Biochemist: The target is Conserved domain protein: MWKIKDPELKAKVNQFFTDKEIHEEFEKNTDLYNYFRLSTVNKKGLCVTITVEKELVEFVPEYQENDWNPYPTVTPPVDGKKWLTQDEDGNLAIRSFARSFEEGIDYSWEDHDDRLIVAFRSLPAPYQPETNK

The starting nanobody, numbered sequentially along its chain, is: EVQLLESGGGEVQPGGSLRLSCAASGFSLSRYPMSWYRQAPGKQREWVSVIFLDGDTDYAESVKGRFTISRDNAKNTLYLQMSSLRAEDTAVYYCTSEPFYSKDQVNDGQYWGQGTLVTVKP

This is the structural model for those sequences.
């Protein structure tokens, strides 16, 4: 997913464009330019166009919902969801991916106890008691 | 008081040429990507061309090879040289500045002119 690197700039652009709209406009190939252009029509019918330098934008790979995803190559969304994780020793545990209090780290796995997390995936659907009827 | 004022519109025969000008006051157009848009009667406003701060340009496919965008930063003026004009080029032409975000600067202003009419006779 294409994303704006700087949080302050992202907030300004988000006044006019959703994260999905930003990704869609940046995914358009503009190899001839050092810029991305974002265009929309506001509630009054006026064109709003914003130009952003390519250096301010990065591509972040999206996770595969029904498969193992290598970490940190792929990162999960920070949405409070729990994930099945695998550590470097092959141990499985359910963890949340959340904002870190460590300096220089924006997000990390909670309760990892210095373990190196190497992969994550979606949890299976919960067991449904109706099958015992 | 920020102002963009277009001029140079008029009536022309098919295959003819016109040069549109857009004089900026109250800001420096060198700090913004500058664009031309047009709006034909009964249609949505459409993008025509852009010139970026470094002088790179881009054009809508319908005008490539016929229109040339340029600017003179010393005169604070944007230009659109139109040639090989066709009936479908009939529209009100607007110049605009675009908000621009770079590693070195954040320029939030978007300004629009009032437009200049170009009529290409059938």

Structural biologist: All structures and binding effects here are computational predictions, with no experimental measurements behind them.

Biochemist: What does V50Y/K103A do?

Structural biologist: The binder's Val50 is in CDR2 and Lys103 in CDR3. Neither has assignable contacts, because the starting nanobody cannot be placed reliably on the target. The mutant scores about the same, and its placement is also uncertain, so the starting design remains the incumbent.

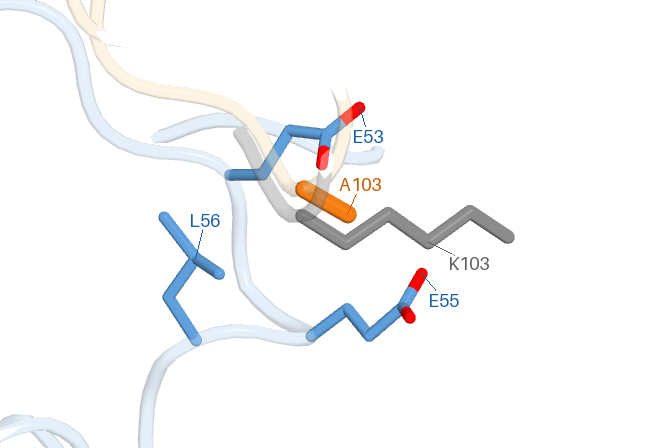
K103A is shown with the old side chain in gray, the new one in orange, and target residues Glu53, Glu55 and Leu56 in blue. These views use one predicted model apiece and draw its polar contacts as dashes; the description keeps to bonds found in a majority of the models.

Biochemist: And P99L/K103R, both in CDR3?

Structural biologist: Again, binder Pro99 and Lys103 have no dependable partners to begin with. Expected affinity is essentially unchanged. Freeing the backbone from proline while exchanging one positive side chain for another yields no convincing binding mode, and the incumbent stays.

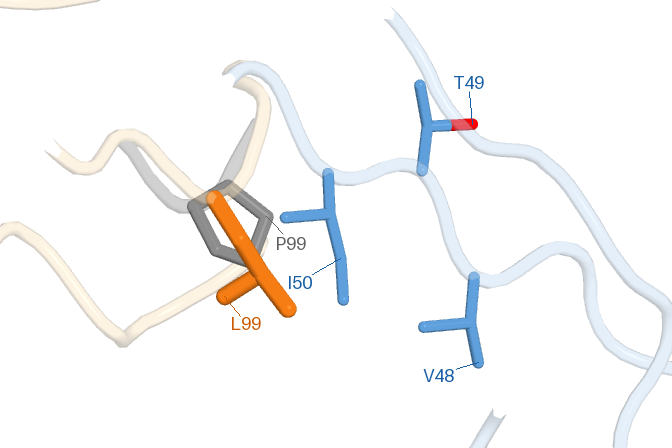
P99L is shown with target Val48, Thr49 and Ile50.

Biochemist: What about F52M in CDR2?

Structural biologist: What the binder's Phe52 touches is likewise unknown at this stage. With flexible methionine replacing the ring, the mutant scores level with the incumbent and is set aside. The complex is still undefined, so this says little about the position's preferences.

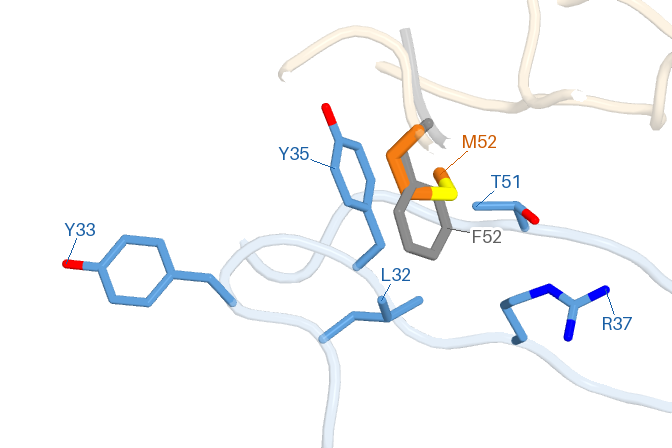
F52M is shown with target Tyr33, Tyr35, Arg37 and Thr51.

Biochemist: How does the neighbouring edit, L53P, fare?

Structural biologist: Leu53 of CDR2 has no trustworthy contacts either. This mutant scores above the starting design and becomes the incumbent. The nanobody now has a defined position, with its Pro53 just grazing target Tyr35. So light a contact hardly explains the gain. Proline restricts the backbone, and may hold CDR2 in a shape that suits the target.

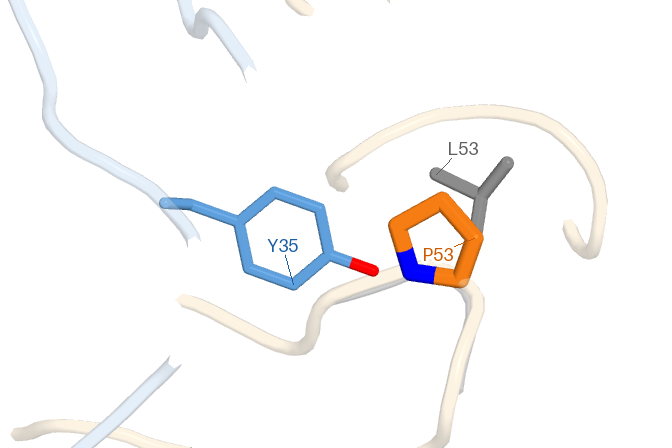
L53P is shown with target Tyr35.

Biochemist: On that background, what happens with D58F/Q110Y?

Structural biologist: Asp58 in CDR2 lies against target Tyr33 and hydrogen-bonds to it, while Gln110 in CDR3 skims target Cys47, Val48 and Thr49. The pair is expected to reduce affinity and is dropped. The binding mode becomes uncertain again. Phenylalanine cannot make aspartate's side-chain hydrogen bond, and tyrosine might crowd the target strand, but either edit could be responsible.

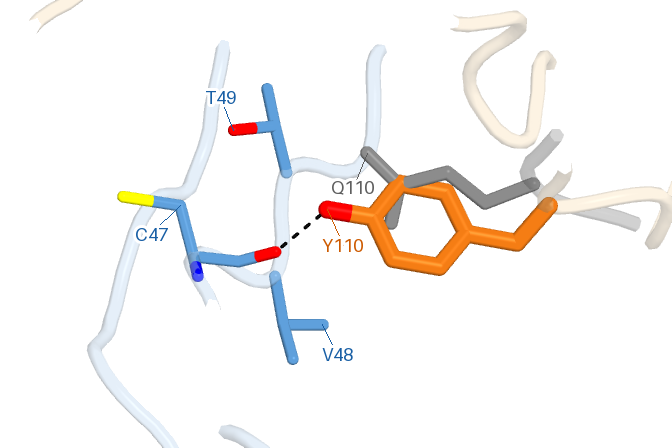
Q110Y is shown with target Cys47, Val48 and Thr49.

Biochemist: What about S102I?

Structural biologist: Ser102 in CDR3 rests against target Glu53. The mutant scores below the incumbent, so serine stays. No reliable complex emerges, but a larger, nonpolar side chain plausibly fits poorly beside a carboxylate that prefers water or polar partners.

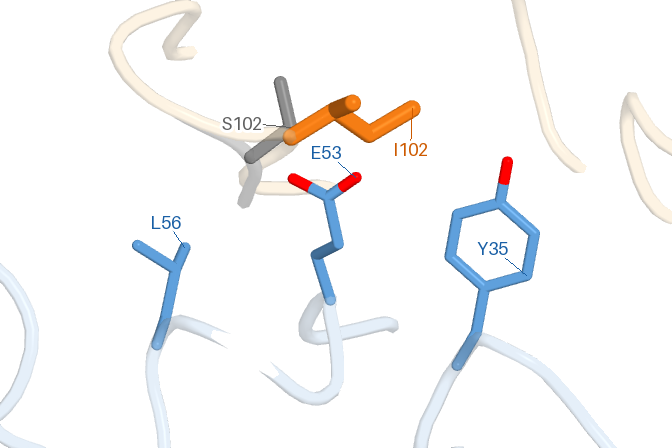
S102I is shown with target Tyr35, Glu53 and Leu56.

Biochemist: And Y101G, one position earlier?

Structural biologist: The binder's Tyr101 nestles among the target's helical Leu9 and Val13 and strand residues Ile50 and Val52. Its backbone also hydrogen-bonds to that of target Thr51 and Glu53. Glycine is expected to reduce affinity sharply and is not kept. The nanobody loses its defined placement, probably because glycine both removes the hydrophobic packing and loosens a backbone that pairs with the strand.

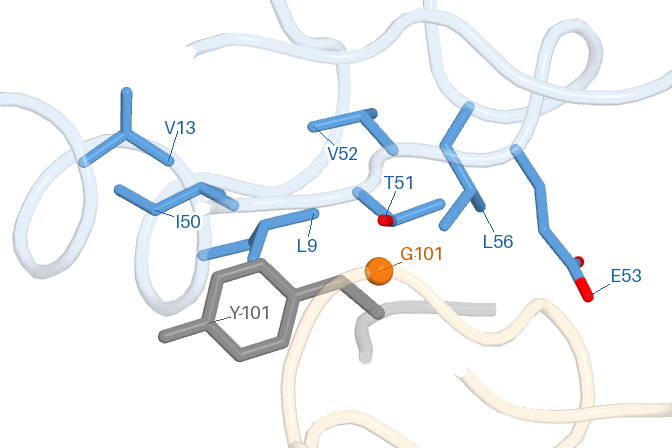
Y101G is shown with target Leu9, Val13, Ile50, Thr51, Val52 and Glu53.

Biochemist: What does F52Y/S102I give?

Structural biologist: In the incumbent, Phe52 sits among target Tyr33, Tyr35, Arg37 and Thr51, and Ser102 meets target Glu53. The mutant scores below the incumbent and is discarded, with no dependable contacts to inspect. S102I is unfavorable by itself, so the added hydroxyl at position 52 evidently fails to rescue it, though its own effect is unclear.

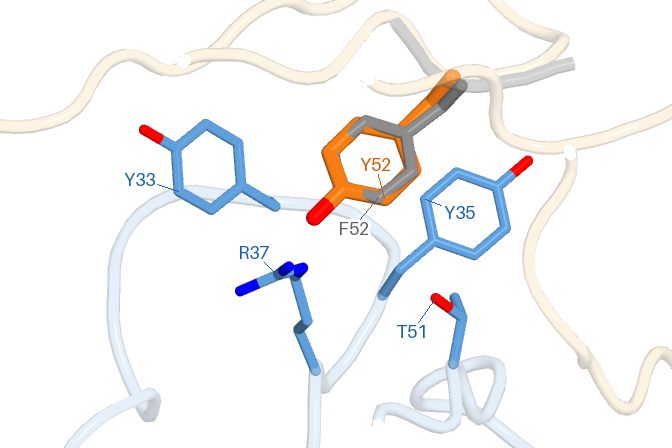
F52Y is shown with target Tyr33, Tyr35, Arg37 and Thr51.

Biochemist: How about D56S/G109N?

Structural biologist: Asp56 in CDR2 leans on target Tyr33, and Gly109 in CDR3 has no lasting contact with the target. Together the edits are expected to enhance affinity, and both join L53P in the incumbent. Ser56 only brushes target Tyr33 and Tyr35, and Asn109 still has no regular partner, so the contacts don't explain the gain. Replacing glycine might steady CDR3, but the pair shares the credit.

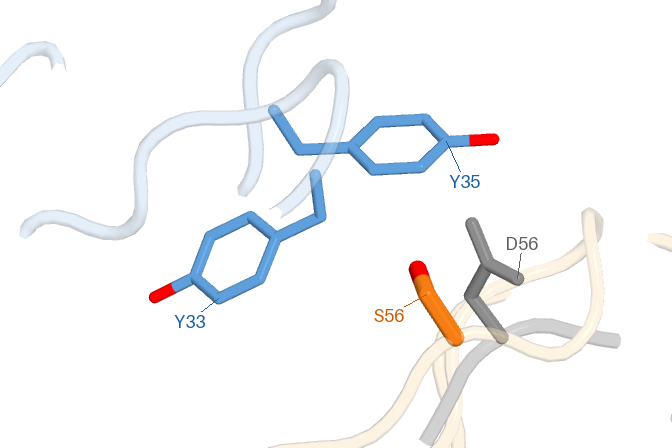
D56S is shown with target Tyr33 and Tyr35.

Biochemist: What happens with E98Y/F100H in CDR3?

Structural biologist: The binder's Glu98 forms a salt bridge with target Arg37, hydrogen-bonds to Thr51 and touches Thr49. Its Phe100 lies against target Tyr35 and Thr51. This mutant scores far below the incumbent, which stands. It can no longer be placed with confidence. Losing the charge pair is a likely cause, although the smaller, more polar histidine may also pack less well.

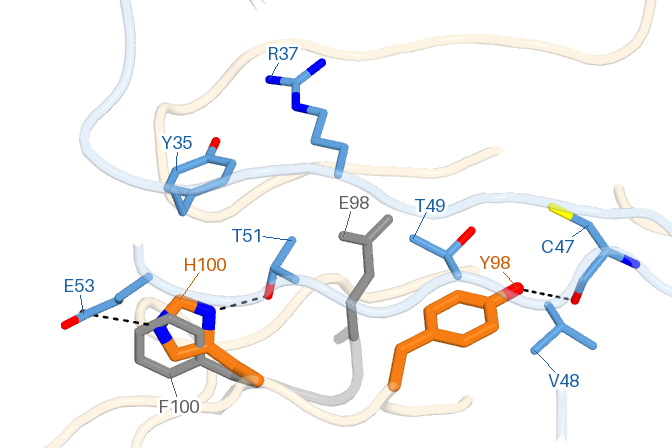
E98Y/F100H is shown with target Tyr35, Arg37, Thr49 and Thr51.

Biochemist: And P99D, between those two?

Structural biologist: Binder Pro99 contacts target Ile50 and makes a backbone hydrogen bond with Thr51. Expected affinity hardly moves, so proline stays. Asp99 keeps both interactions and adds a backbone bond to target Thr49, while binder Val106 reaches target Leu9 and binder Trp112 reaches target Cys47. Unlike proline, aspartate has an amide hydrogen to donate, but putting a charge against isoleucine may cancel that benefit.

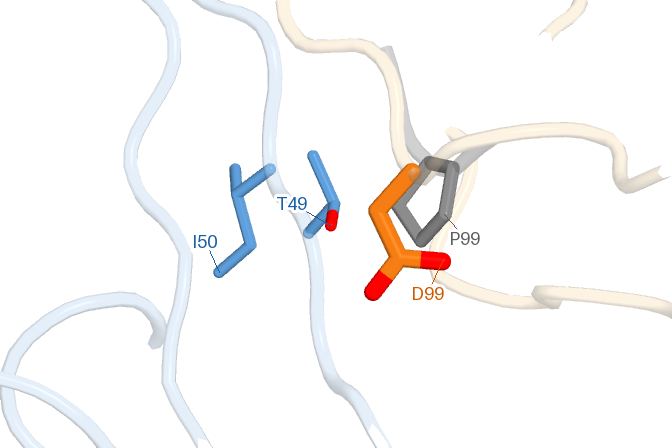
P99D is shown with target Thr49 and Ile50.

Biochemist: What does the same substitution do in CDR1, as P33D?

Structural biologist: The binder's Pro33 sits against target Thr51. The edit is expected to reduce affinity greatly and is left out. No clear binding mode survives. Aspartate may cost the loop its rigidity and bring a poorly compensated charge into the interface.

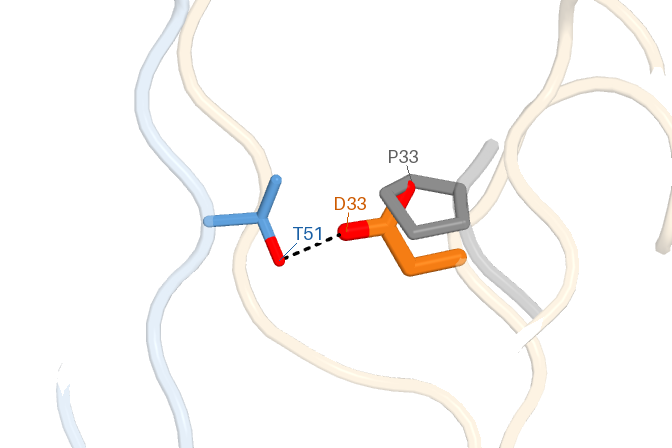
P33D is shown with target Thr51.

Biochemist: How does S102V compare with the incumbent?

Structural biologist: Binder Ser102 still adjoins target Glu53. Valine scores far below the incumbent and is rejected, leaving no reliable placement. Valine and isoleucine are both nonpolar and branched next to the backbone, so the two results suggest that this spot prefers something small or polar.

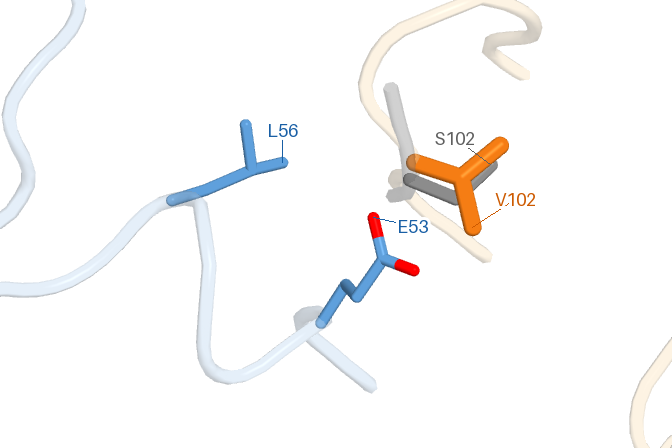
S102V is shown with target Glu53 and Leu56.

Biochemist: What about P99I?

Structural biologist: The incumbent's Pro99 touches target Ile50 and pairs with the backbone of Thr51. This mutant scores far above it and becomes the new incumbent. Ile99 retains those contacts and adds a backbone bond to target Thr49. Binder Tyr101 and Asp108 now meet target Lys12, and binder Gln110 hydrogen-bonds to the Thr49 backbone, although Tyr101 leaves target Val52.

Aspartate at position 99 makes the same backbone bonds without a gain, so the side chain probably matters too. Isoleucine favors an extended strand and offers target Ile50 a nonpolar partner. The earlier leucine is not a fair comparison, since it comes with K103R in a design lacking a defined binding mode.

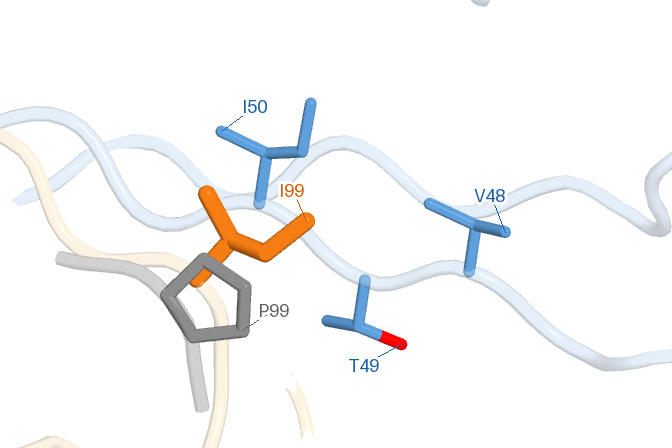
P99I is shown with target Val48, Thr49 and Ile50.

Biochemist: What does Y101W do?

Structural biologist: Binder Tyr101 now fits against target Leu9, Lys12, Val13 and Ile50, with backbone bonds to Thr51 and Glu53. Tryptophan is expected to reduce affinity substantially, so tyrosine stays. Trp101 preserves those contacts and adds target Val52, but binder Ser35 loses its hydrogen bond to target Arg37, and binder Gln110 its packing against target Thr49. The larger ring may nudge the rest of the interface out of position.

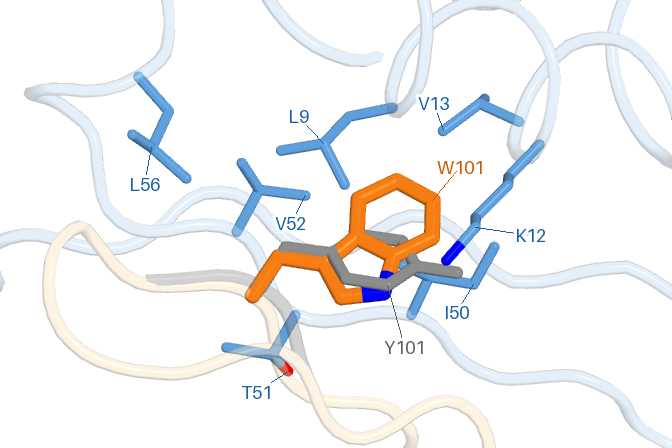
Y101W is shown with target Leu9, Lys12, Val13, Ile50 and Val52.

Biochemist: And I99W/Q110V?

Structural biologist: Binder Ile99 pairs with target Thr49 and Thr51 and contacts Ile50. Binder Gln110 lies along target Val48 and Thr49, bonding to the latter's backbone. The mutant scores far below the incumbent and is dropped. Trp99 keeps isoleucine's contacts and reaches target Phe16, but Val110 has no consistent partner. Binder Ser35 also loses its bond to target Arg37, and binder Asp108 its packing against target Lys12. Excess bulk may again be the trouble, though the loss of glutamine could contribute.

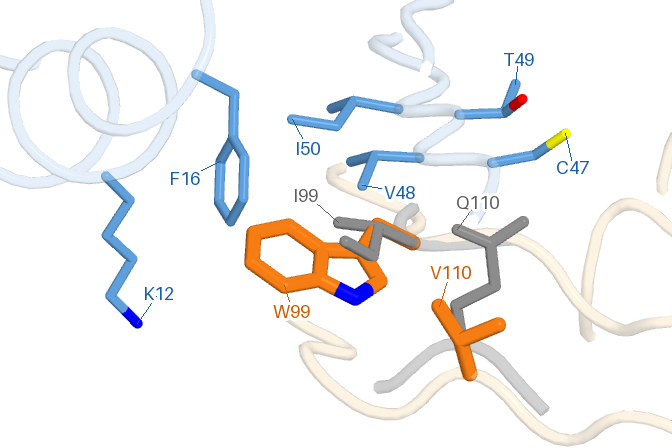
I99W/Q110V is shown with target Lys12, Phe16, Val48, Thr49 and Ile50.

Biochemist: How does S56D/Q110N fare?

Structural biologist: Binder Ser56 lightly touches target Leu32, Tyr33 and Tyr35, and Gln110 has the strand contacts just described. The mutant scores about level with the incumbent, which is retained. Asp56 settles against target Tyr33 and binder Asp54 gains a hydrogen bond to target Tyr35, while the shorter Asn110 merely grazes target Cys47 and Val48. Gains in CDR2 may offset losses in CDR3, or both positions may tolerate these polar exchanges.

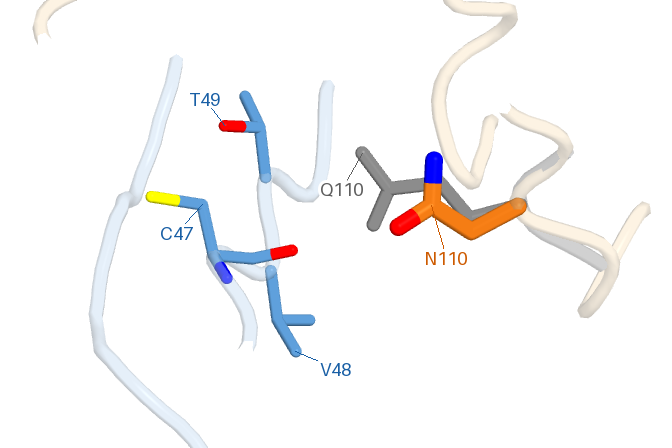
Q110N is shown with target Cys47, Val48 and Thr49.

Biochemist: What about T57L/E98Y?

Structural biologist: Thr57 in CDR2 has only a glancing contact with target Tyr33, while binder Glu98 engages target Arg37, Thr49 and Thr51. These edits are expected to reduce affinity markedly and are not adopted. Leu57 remains peripheral. Tyr98 lies against Arg37 and Thr49 but lacks the salt bridge and the Thr51 hydrogen bond. Binder Ser35 and Val50 also lose target Arg37, and binder Phe52 loses target Tyr33. New contacts from binder Asp54 to target Tyr35 and binder Ile99 to target Phe16 do not compensate. Both mutants containing E98Y do very poorly, which points to the glutamate, although neither isolates it.

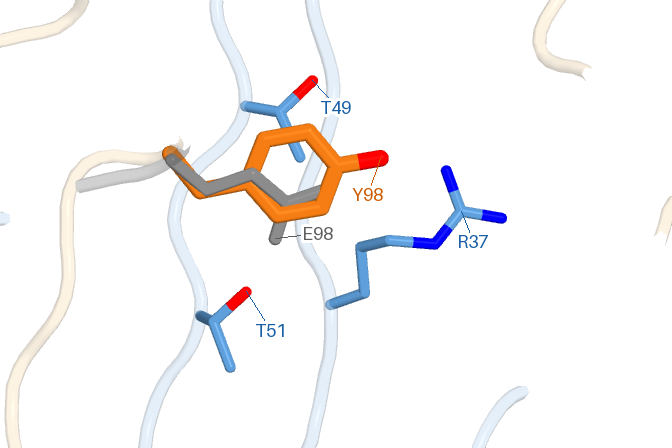
E98Y is shown with target Arg37, Thr49 and Thr51.

Biochemist: Which design comes out best overall?

Structural biologist: The incumbent carrying L53P/D56S/P99I/G109N, which scores far above the start, although its predicted interface is only moderately certain. Its sequence is: EVQLLESGGGEVQPGGSLRLSCAASGFSLSRYPMSWYRQAPGKQREWVSVIFPDGSTDYAESVKGRFTISRDNAKNTLYLQMSSLRAEDTAVYYCTSEIFYSKDQVNDNQYWGQGTLVTVKP

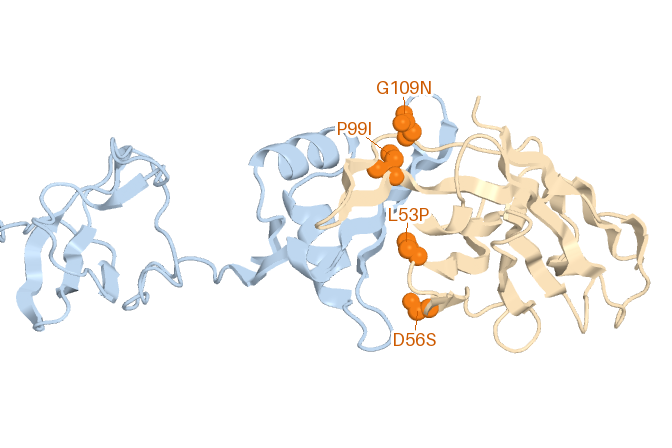
The whole final complex is shown with the target in pale blue, the binder in pale orange, and side chains that differ from the start as orange spheres.

Biochemist: So what does this target want from a binder?

Structural biologist: The predictions favor a CDR3 that pairs backbone to backbone with the target strand from Thr49 to Glu53. On the binder, that means nonpolar, strand-friendly Ile99 against target Ile50, Tyr101 between the target's helix and strand, and small, polar Ser102 beside target Glu53. Acidic side chains at binder positions 98 and 108 complement target Arg37 and Lys12, respectively.

Around that core, they favor proline at binder positions 33 and 53. The binder's aromatic Phe52 and Phe100 cover target Tyr35 and Thr51, while its Ser35, Tyr37, Asp58 and Gln110 supply hydrogen bonds, though their individual importance is less established.

The predictions disfavor glycine or tryptophan at binder position 101, branched hydrophobic residues at 102, aspartate at 33, and probably the loss of the acid at 98. Larger side chains deserve particular caution when their extra local contacts come at the expense of the network around target Arg37.